A protein surface that is largely nonpolar, yet interrupted by hydroxyl and carboxylate groups, poses a double problem. A binder must cover the greasy side chains while replacing the hydrogen bonds that the polar groups would otherwise make with water. The helices and loop of one site on a DUF1232 domain-containing protein from a Saprospirales bacterium presented such a surface to an 84-residue helical minibinder. All structures and binding effects described here were computed from models, and none was measured.

Target sequence: MDKKELFSAIKKGVKKSGVQLAYSALLMYNAFLRKETPHWARSVITGALVYLICPVDAIPDVTPIVGYTDDLGVLSFALVSIAGYINDDIREKSKEQLSSFCKRYNPRDLQEVDEKL

Starting binder: SRMKAKMLFKLLALALKYYGLYEHTGSQAVKKIIQNIFNYAENIVDSETYKNYVRELISLLENDDPDFEKTLIKYIEEVKKDLQ

The predicted pose of the binder on its target:
């Protein structure tokens, strides 16, 4: 997973889907970098973040199988699945990284993501 | 087509996400979701190369083959190259 490609996709995602998508992706990226994150969780994170990089927004025909195909839905499901590997250091780092992409955001949007963890 | 390749790329990434959960839980329901994703992907791709990727992944998953995940990641990268 290429950091440059991911951060480019996150930048575009802030405009389209808002800061919750970007923050969720950054949380998962920073969790992926953590040595304590087990292989199964790395697979979940990799699948979700690669899904985000693809330029197709949704695949509606598979929605009955998986329940959702939009980027925020896929990332949110993945994030909840690996929430045990997201600590305060990861949250702080992710908020710092988000500030480099987005100068203004409602802190409540990040709080809503943190509340799902 | 190029749209079909983009769809395949997203479907393989989605399968990897669910495979992580299958590794963790052993859930046959999660394995079935992955199988259904691949069945859909096989039906929509129009390239024999892509059909063969999906058919191989179906077989590897069916057998719980230890090479499944690395083969899936390899094919994600191959489809990504085709999109560049």
């Amino acid at each position: 997973m290429d950091k440059k490609e991911l951060f480019s996709a996150i930048k575009k995602g802030v405009k389209k889907s808002g800061v919750q998508l970007a923050y969720s992706a950054l949380l998962m990226y920073n969790a992926f970098l953590r040595k304590e994150t087990p292989h199964w969780a790395r697979s979940v994170i990799t699948g979700a973040l690669v899904y985000l990089i693809c330029p197709v927004d949704a695949i509606p025909d598979v929605t009955p199988i998986v329940g959702y195909t939009d980027d925020l839905g896929v990332l949110s499901f993945a994030l909840v699945s690996i929430a045990g590997y997201i600590n305060d250091d990861i949250r702080e780092k992710s908020k710092e990284q988000l500030s480099s992409f987005c100068k203004r955001y409602n802190p409540r949007d990040l709080q809503e993501v943190d509340e799902k963890l | 087509s190029r749209m079909k390749a983009k769809m395949l790329f997203k479907l393989l990434a989605l399968a990897l996400k669910y495979y992580g959960l299958y590794e963790h839980t052993g859930s046959q329901a999660v394995k079935k979701i992955i199988q259904n994703i691949f069945n859909y992907a096989e039906n929509i791709v129009d390239s024999e190369t892509y059909k063969n990727y999906v058919r191989e992944l179906i077989s590897l998953l069916e057998n719980d083959d230890p090479d499944f995940e690395k083969t899936l990641i390899k094919y994600i990268e191959e489809v990504k190259k085709d999109l560049q």

The binder's first helix supplied most of the interface. Each variant was compared with the baseline, the best design up to that point.

Y18F+Y19F+S59T scored far below the starting design. Binder Tyr18, in the first helix, had rested against target Val66, whereas its neighbor Tyr19 and Ser59 in the third helix had no consistent partners. The variant yielded no reliable binding pose, and the loss could not be assigned to any one substitution.

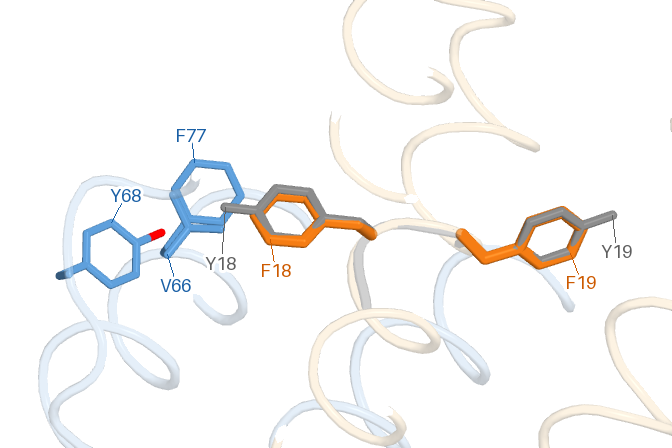
Y18F and Y19F near target Val66, Tyr68 and Phe77, with old side chains gray, new ones orange and target residues blue. Here and below, any dashes link polar atoms that lie close in one sampled model; the text goes by what most predictions agree on, which may be fewer bonds.

L14V was a poorer predicted binder. Midway along the first helix, Leu14 had touched target Tyr51, Val66 and Val74. Valine kept Tyr51 and Val66 but lost Val74, and nearby contacts rearranged. Being a carbon shorter, it probably filled this nonpolar patch less completely.

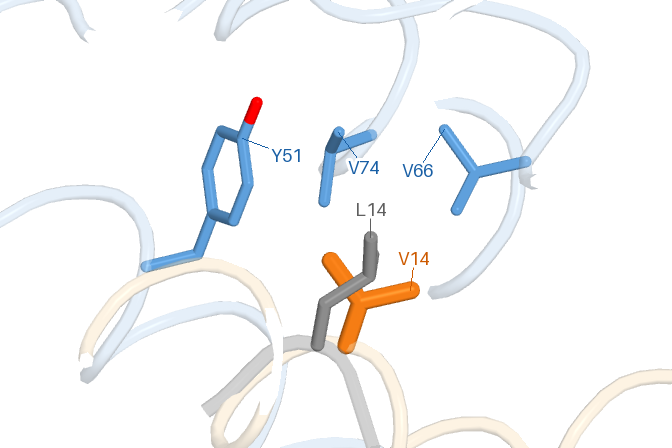
L14V with target Tyr51, Val66 and Val74.

H24F came out ahead in the prediction and became the baseline. Binder His24, near the end of the first helix, had both hydrogen-bonded to and lain against target Trp40. Phenylalanine kept only the packing, and binder Lys17 lost touch with target Val74. The hydrogen bond thus appeared dispensable, although the contacts did not explain the gain.

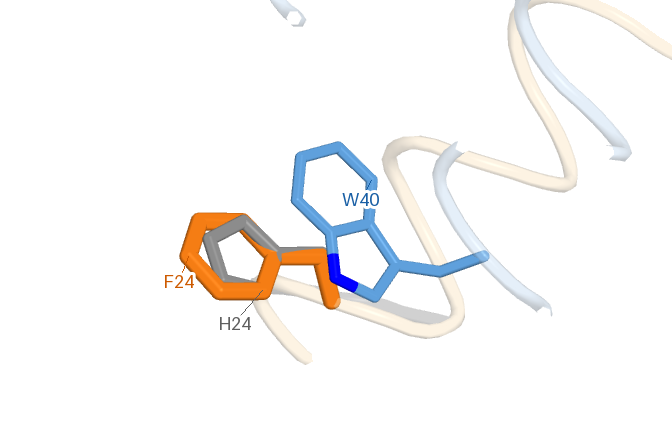
H24F beside target Trp40.

K10N was predicted to diminish binding severely. Binder Lys10 had extended past target Tyr51, Cys54, Val56 and Ile59, hydrogen-bonding to the Tyr51 backbone and forming a salt bridge with Asp71. With asparagine, no dependable complex emerged. A short, neutral amide presumably could supply neither the reach nor the charge.

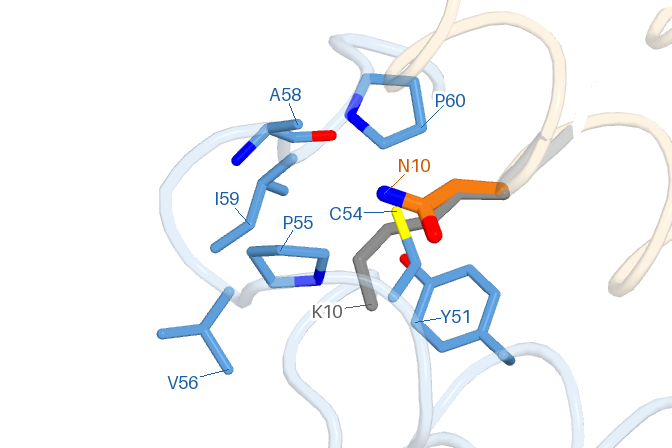
K10N with target Tyr51, Cys54, Val56 and Ile59.

F9L scored above the baseline and was carried forward. At this first-helix position, leucine met the same target residues as phenylalanine, Val50 and Cys54, while binder Met7 lost its contact with target Pro60. The smaller side chain may have fitted more comfortably, but no new contact accounted for the improvement.

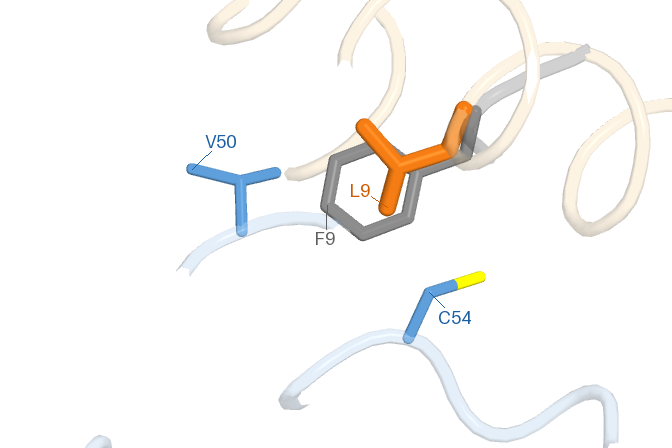
F9L against target Val50 and Cys54.

E23Q was expected to be a much weaker binder, and it could not be placed on the target with confidence. Binder Glu23 had lain against target Trp40 and hydrogen-bonded to Ser43. Glutamine has almost the same shape, which suggested that the carboxylate itself mattered, perhaps as the stronger hydrogen-bond acceptor.

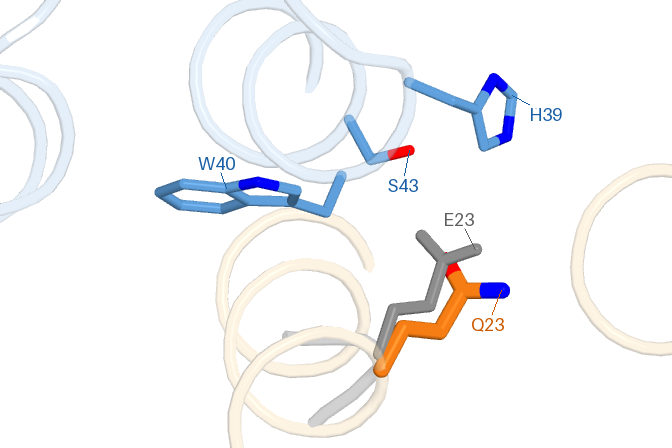
E23Q near target His39, Trp40 and Ser43.

L16A+L21R+I37M fell far behind in the prediction and gave no credible pose. In the binder, Leu16 had covered target Ser43, Thr46 and Gly47, Leu21 had met target Val44 and Phe77, and Ile37 of the second helix had touched target Val66. Lost bulk or a charge against nonpolar surface could each have been costly, but the effects were not separated.

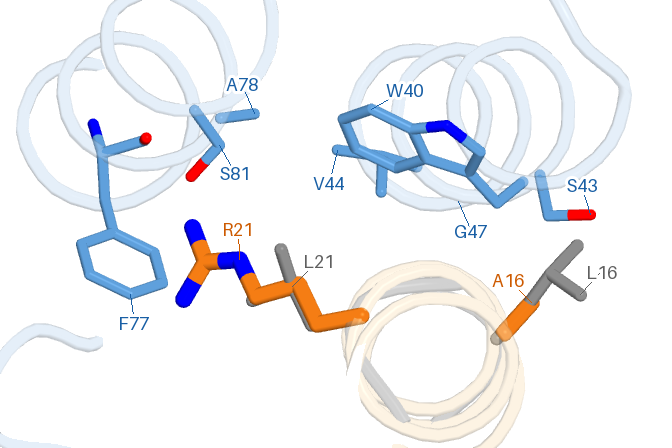
L16A and L21R with target Ser43, Val44, Gly47 and Phe77.

K6M+L9I+L16V scored about level with the baseline and was not kept. Binder Met6 added target Cys54 to the Pro55 and Val56 contacts of lysine, while Ile9 kept Cys54 but lost Val50. Binder Val16 retained all of leucine's partners, and Lys17 slipped off target Ala78. These conservative changes seemed tolerable together, though gains and losses may have canceled.

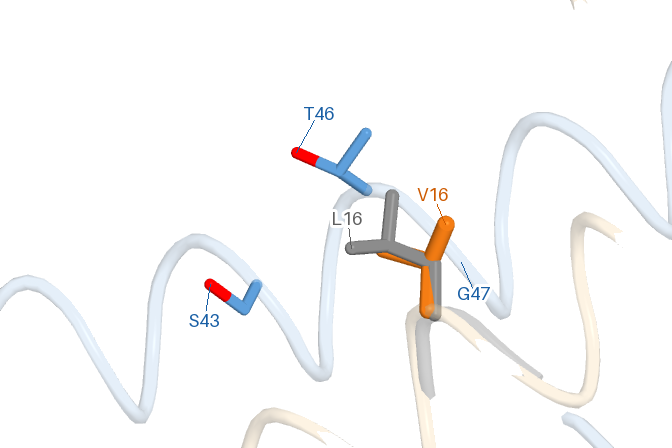
L16V against target Ser43, Thr46 and Gly47.

F24K was a far poorer predicted binder. The contact between binder Phe24 and target Trp40 gave way to a model with no trustworthy pose. In this particular baseline, a flexible, charged chain apparently could not stand in for the ring, although that contact alone hardly explained so large a loss.

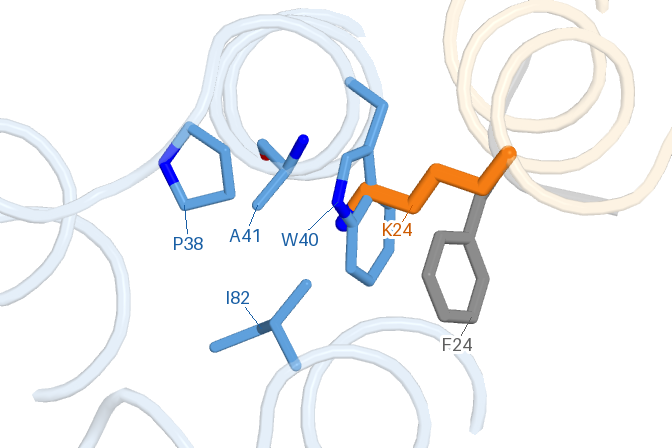
F24K near target Pro38, Trp40, Ala41 and Ile82.

K6L+K17G+G20M also scored far below the baseline, without a convincing complex. Binder Lys6 had touched target Pro55 and Val56, Lys17 had spanned target Val44, Gly47, Phe77 and Ala78, and Gly20 had only grazed target Trp40, Ser43 and Val44. Glycine at 17 might have left a cavity and loosened the helix, or methionine at 20 might have crowded the target.

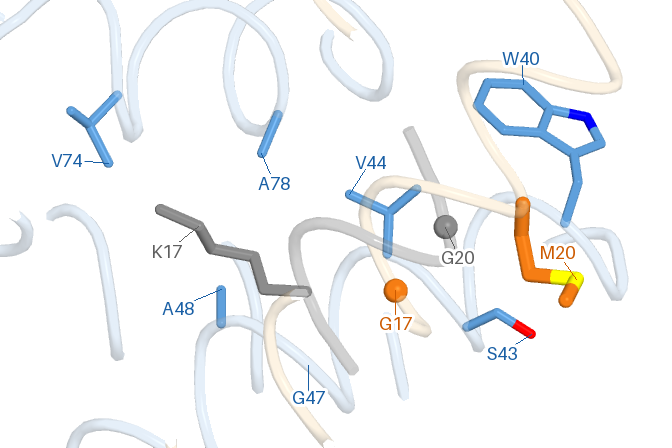
K17G and G20M with target Trp40, Ser43, Val44, Gly47 and Ala78.

L11E+L16Q+Y18T was predicted to weaken binding greatly and lacked a well-defined pose. Binder Leu11 had lain on target Ile59 and Val62, and Leu16 on target Ser43, Thr46 and Gly47. Binder Tyr18 had contacted target Val66 and Phe77, with a hydrogen bond to the Val66 backbone. Together the substitutions made this face more polar, probably raising the cost of shedding its water.

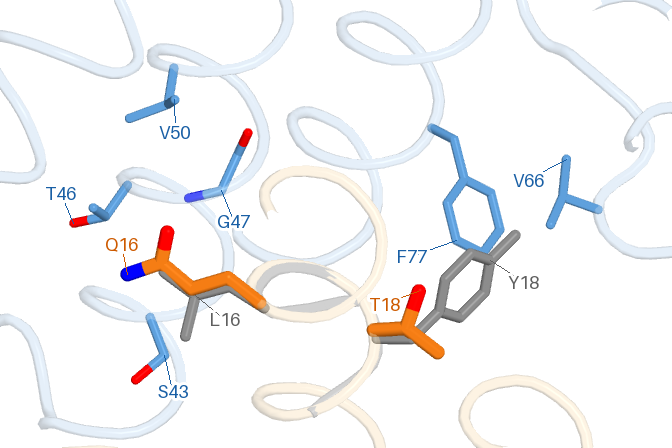
L16Q and Y18T near target Ser43, Thr46, Val66 and Phe77.

K10R came out behind in the prediction. Arginine preserved lysine's salt bridge to target Asp71 and its bond to the Tyr51 backbone, but exchanged the backbone bond at Val56 for bonds at Cys54 and Pro55. Binder Lys6 gained a salt bridge to target Asp57, while binder Leu11 and Ile37 lost target Ile59 and Val66, respectively. The bulkier guanidinium group may have disturbed the surrounding fit, so charge alone seemed insufficient.

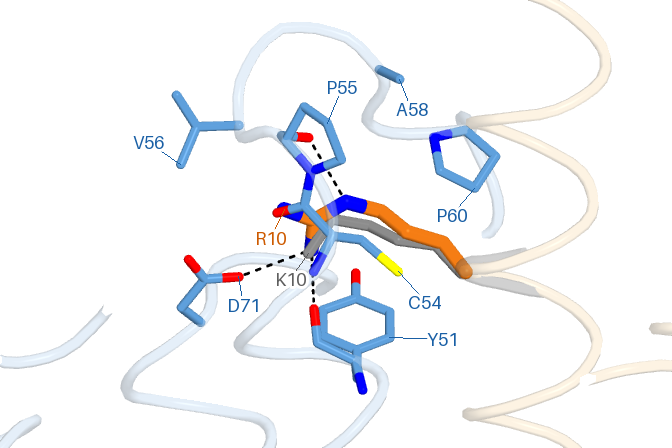
K10R with target Tyr51, Cys54, Pro55, Val56 and Asp71.

K6Q+K17L+F24I was predicted to boost binding and became the baseline. Binder Gln6 still touched target Pro55 and Val56, and Ile24 still met target Trp40. Binder Leu17 kept lysine's contacts with target Val44, Gly47, Phe77 and Ala78 and added Ala48. Removing a charge from such nonpolar surroundings was a plausible benefit, but no variant tested it alone.

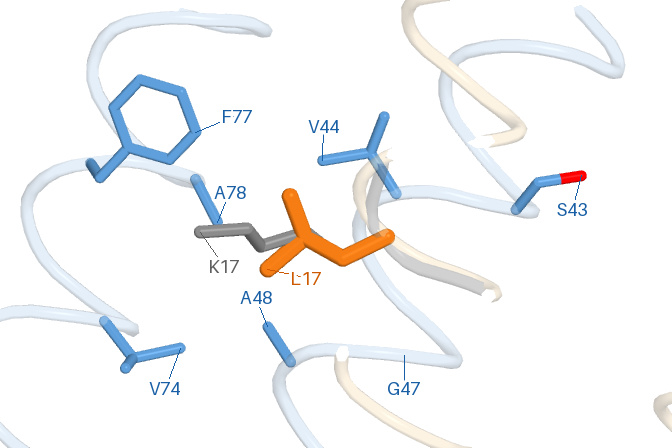
K17L among target Val44, Gly47, Ala48, Phe77 and Ala78.

M3F+I24K+F38L left predicted binding essentially unchanged and was set aside. Binder Phe3 settled onto target Val56, which methionine had only brushed, and Gln6 gained target Cys54. Position 38, in the second helix, had no regular partner before or after. Binder Lys24 kept the contact with target Trp40, in contrast to F24K, so the effect of lysine here evidently depended on the rest of the sequence.

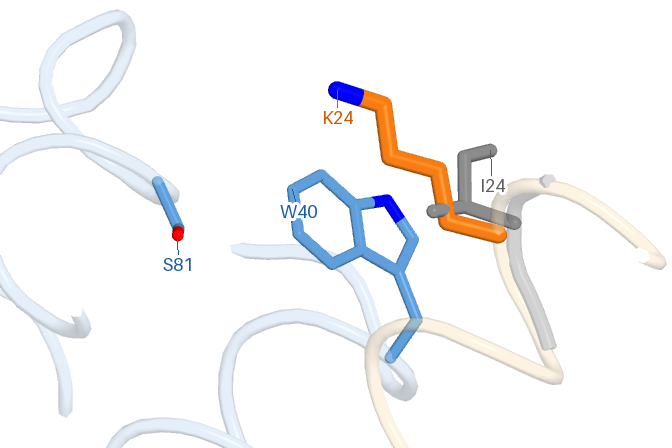
I24K near target Trp40 and Ser81.

L14Y scored on a par with the baseline, which was retained. Tyrosine kept leucine's contacts with target Tyr51, Val66 and Val74, and also reached Tyr68, hydrogen-bonding to its backbone. There appeared to be room for a larger residue, but the cost of desolvating the hydroxyl may have offset the new bond.

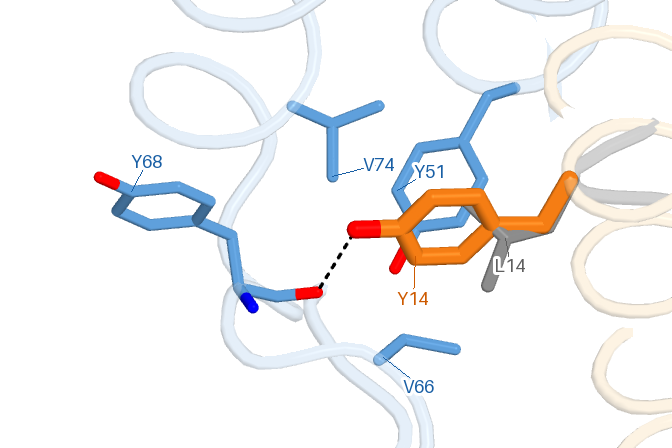
L14Y with target Tyr51, Val66, Tyr68 and Val74.

I24H made no appreciable difference to the prediction and was not adopted. Histidine lay against target Trp40, as isoleucine had, and restored the original hydrogen bond. In this baseline, the polar and nonpolar ways of meeting the indole ring appeared about equivalent.

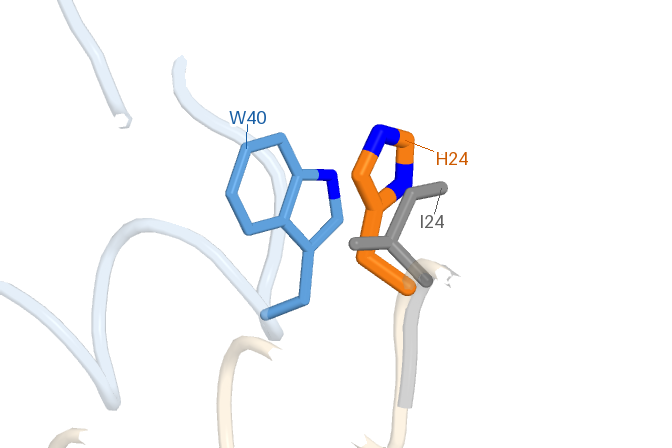
I24H beside target Trp40.

The best design was therefore the one produced by K6Q+K17L+F24I, which differed from the start by K6Q+F9L+K17L+H24I. It had a confidently modeled interface and was expected to be a far stronger binder than the starting design.

Final binder: SRMKAQMLLKLLALALLYYGLYEITGSQAVKKIIQNIFNYAENIVDSETYKNYVRELISLLENDDPDFEKTLIKYIEEVKKDLQ

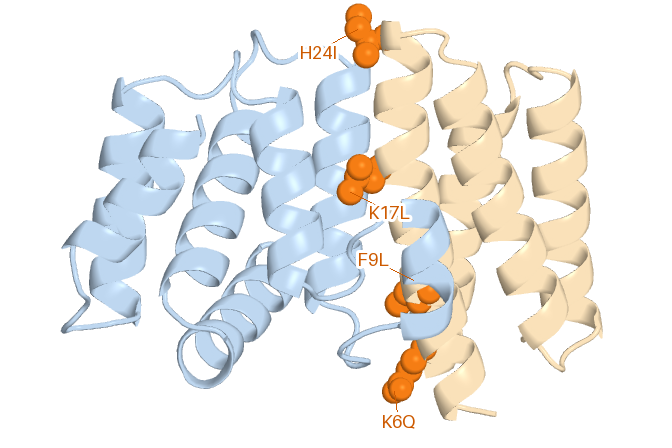
The final complex, with the target pale blue, the binder pale orange and side chains that differ from the start as orange spheres.

For this target, the predictions favored a largely nonpolar helical face with precisely placed charges. The clearest preferences were for binder Lys10, reaching target Asp71 and nearby backbone, and binder Glu23, bonding to target Ser43. Even close chemical relatives scored lower at these positions. Binder position 14 called for a side chain long enough to reach target Val74, either leucine or tyrosine, and position 9 favored leucine over phenylalanine. Position 24 covered target Trp40 with phenylalanine, isoleucine or histidine, while lysine there was a context-dependent risk.

Binder Leu11, Leu16, Leu17, Tyr18, Leu21 and Ile37 completed the nonpolar face, although the evidence for them came only from combined substitutions. The predictions disfavored combinations that made this face more polar, sharply trimmed its side chains or added bulk at binder Gly20, and an extra hydrogen bond did not by itself bring a better predicted binder.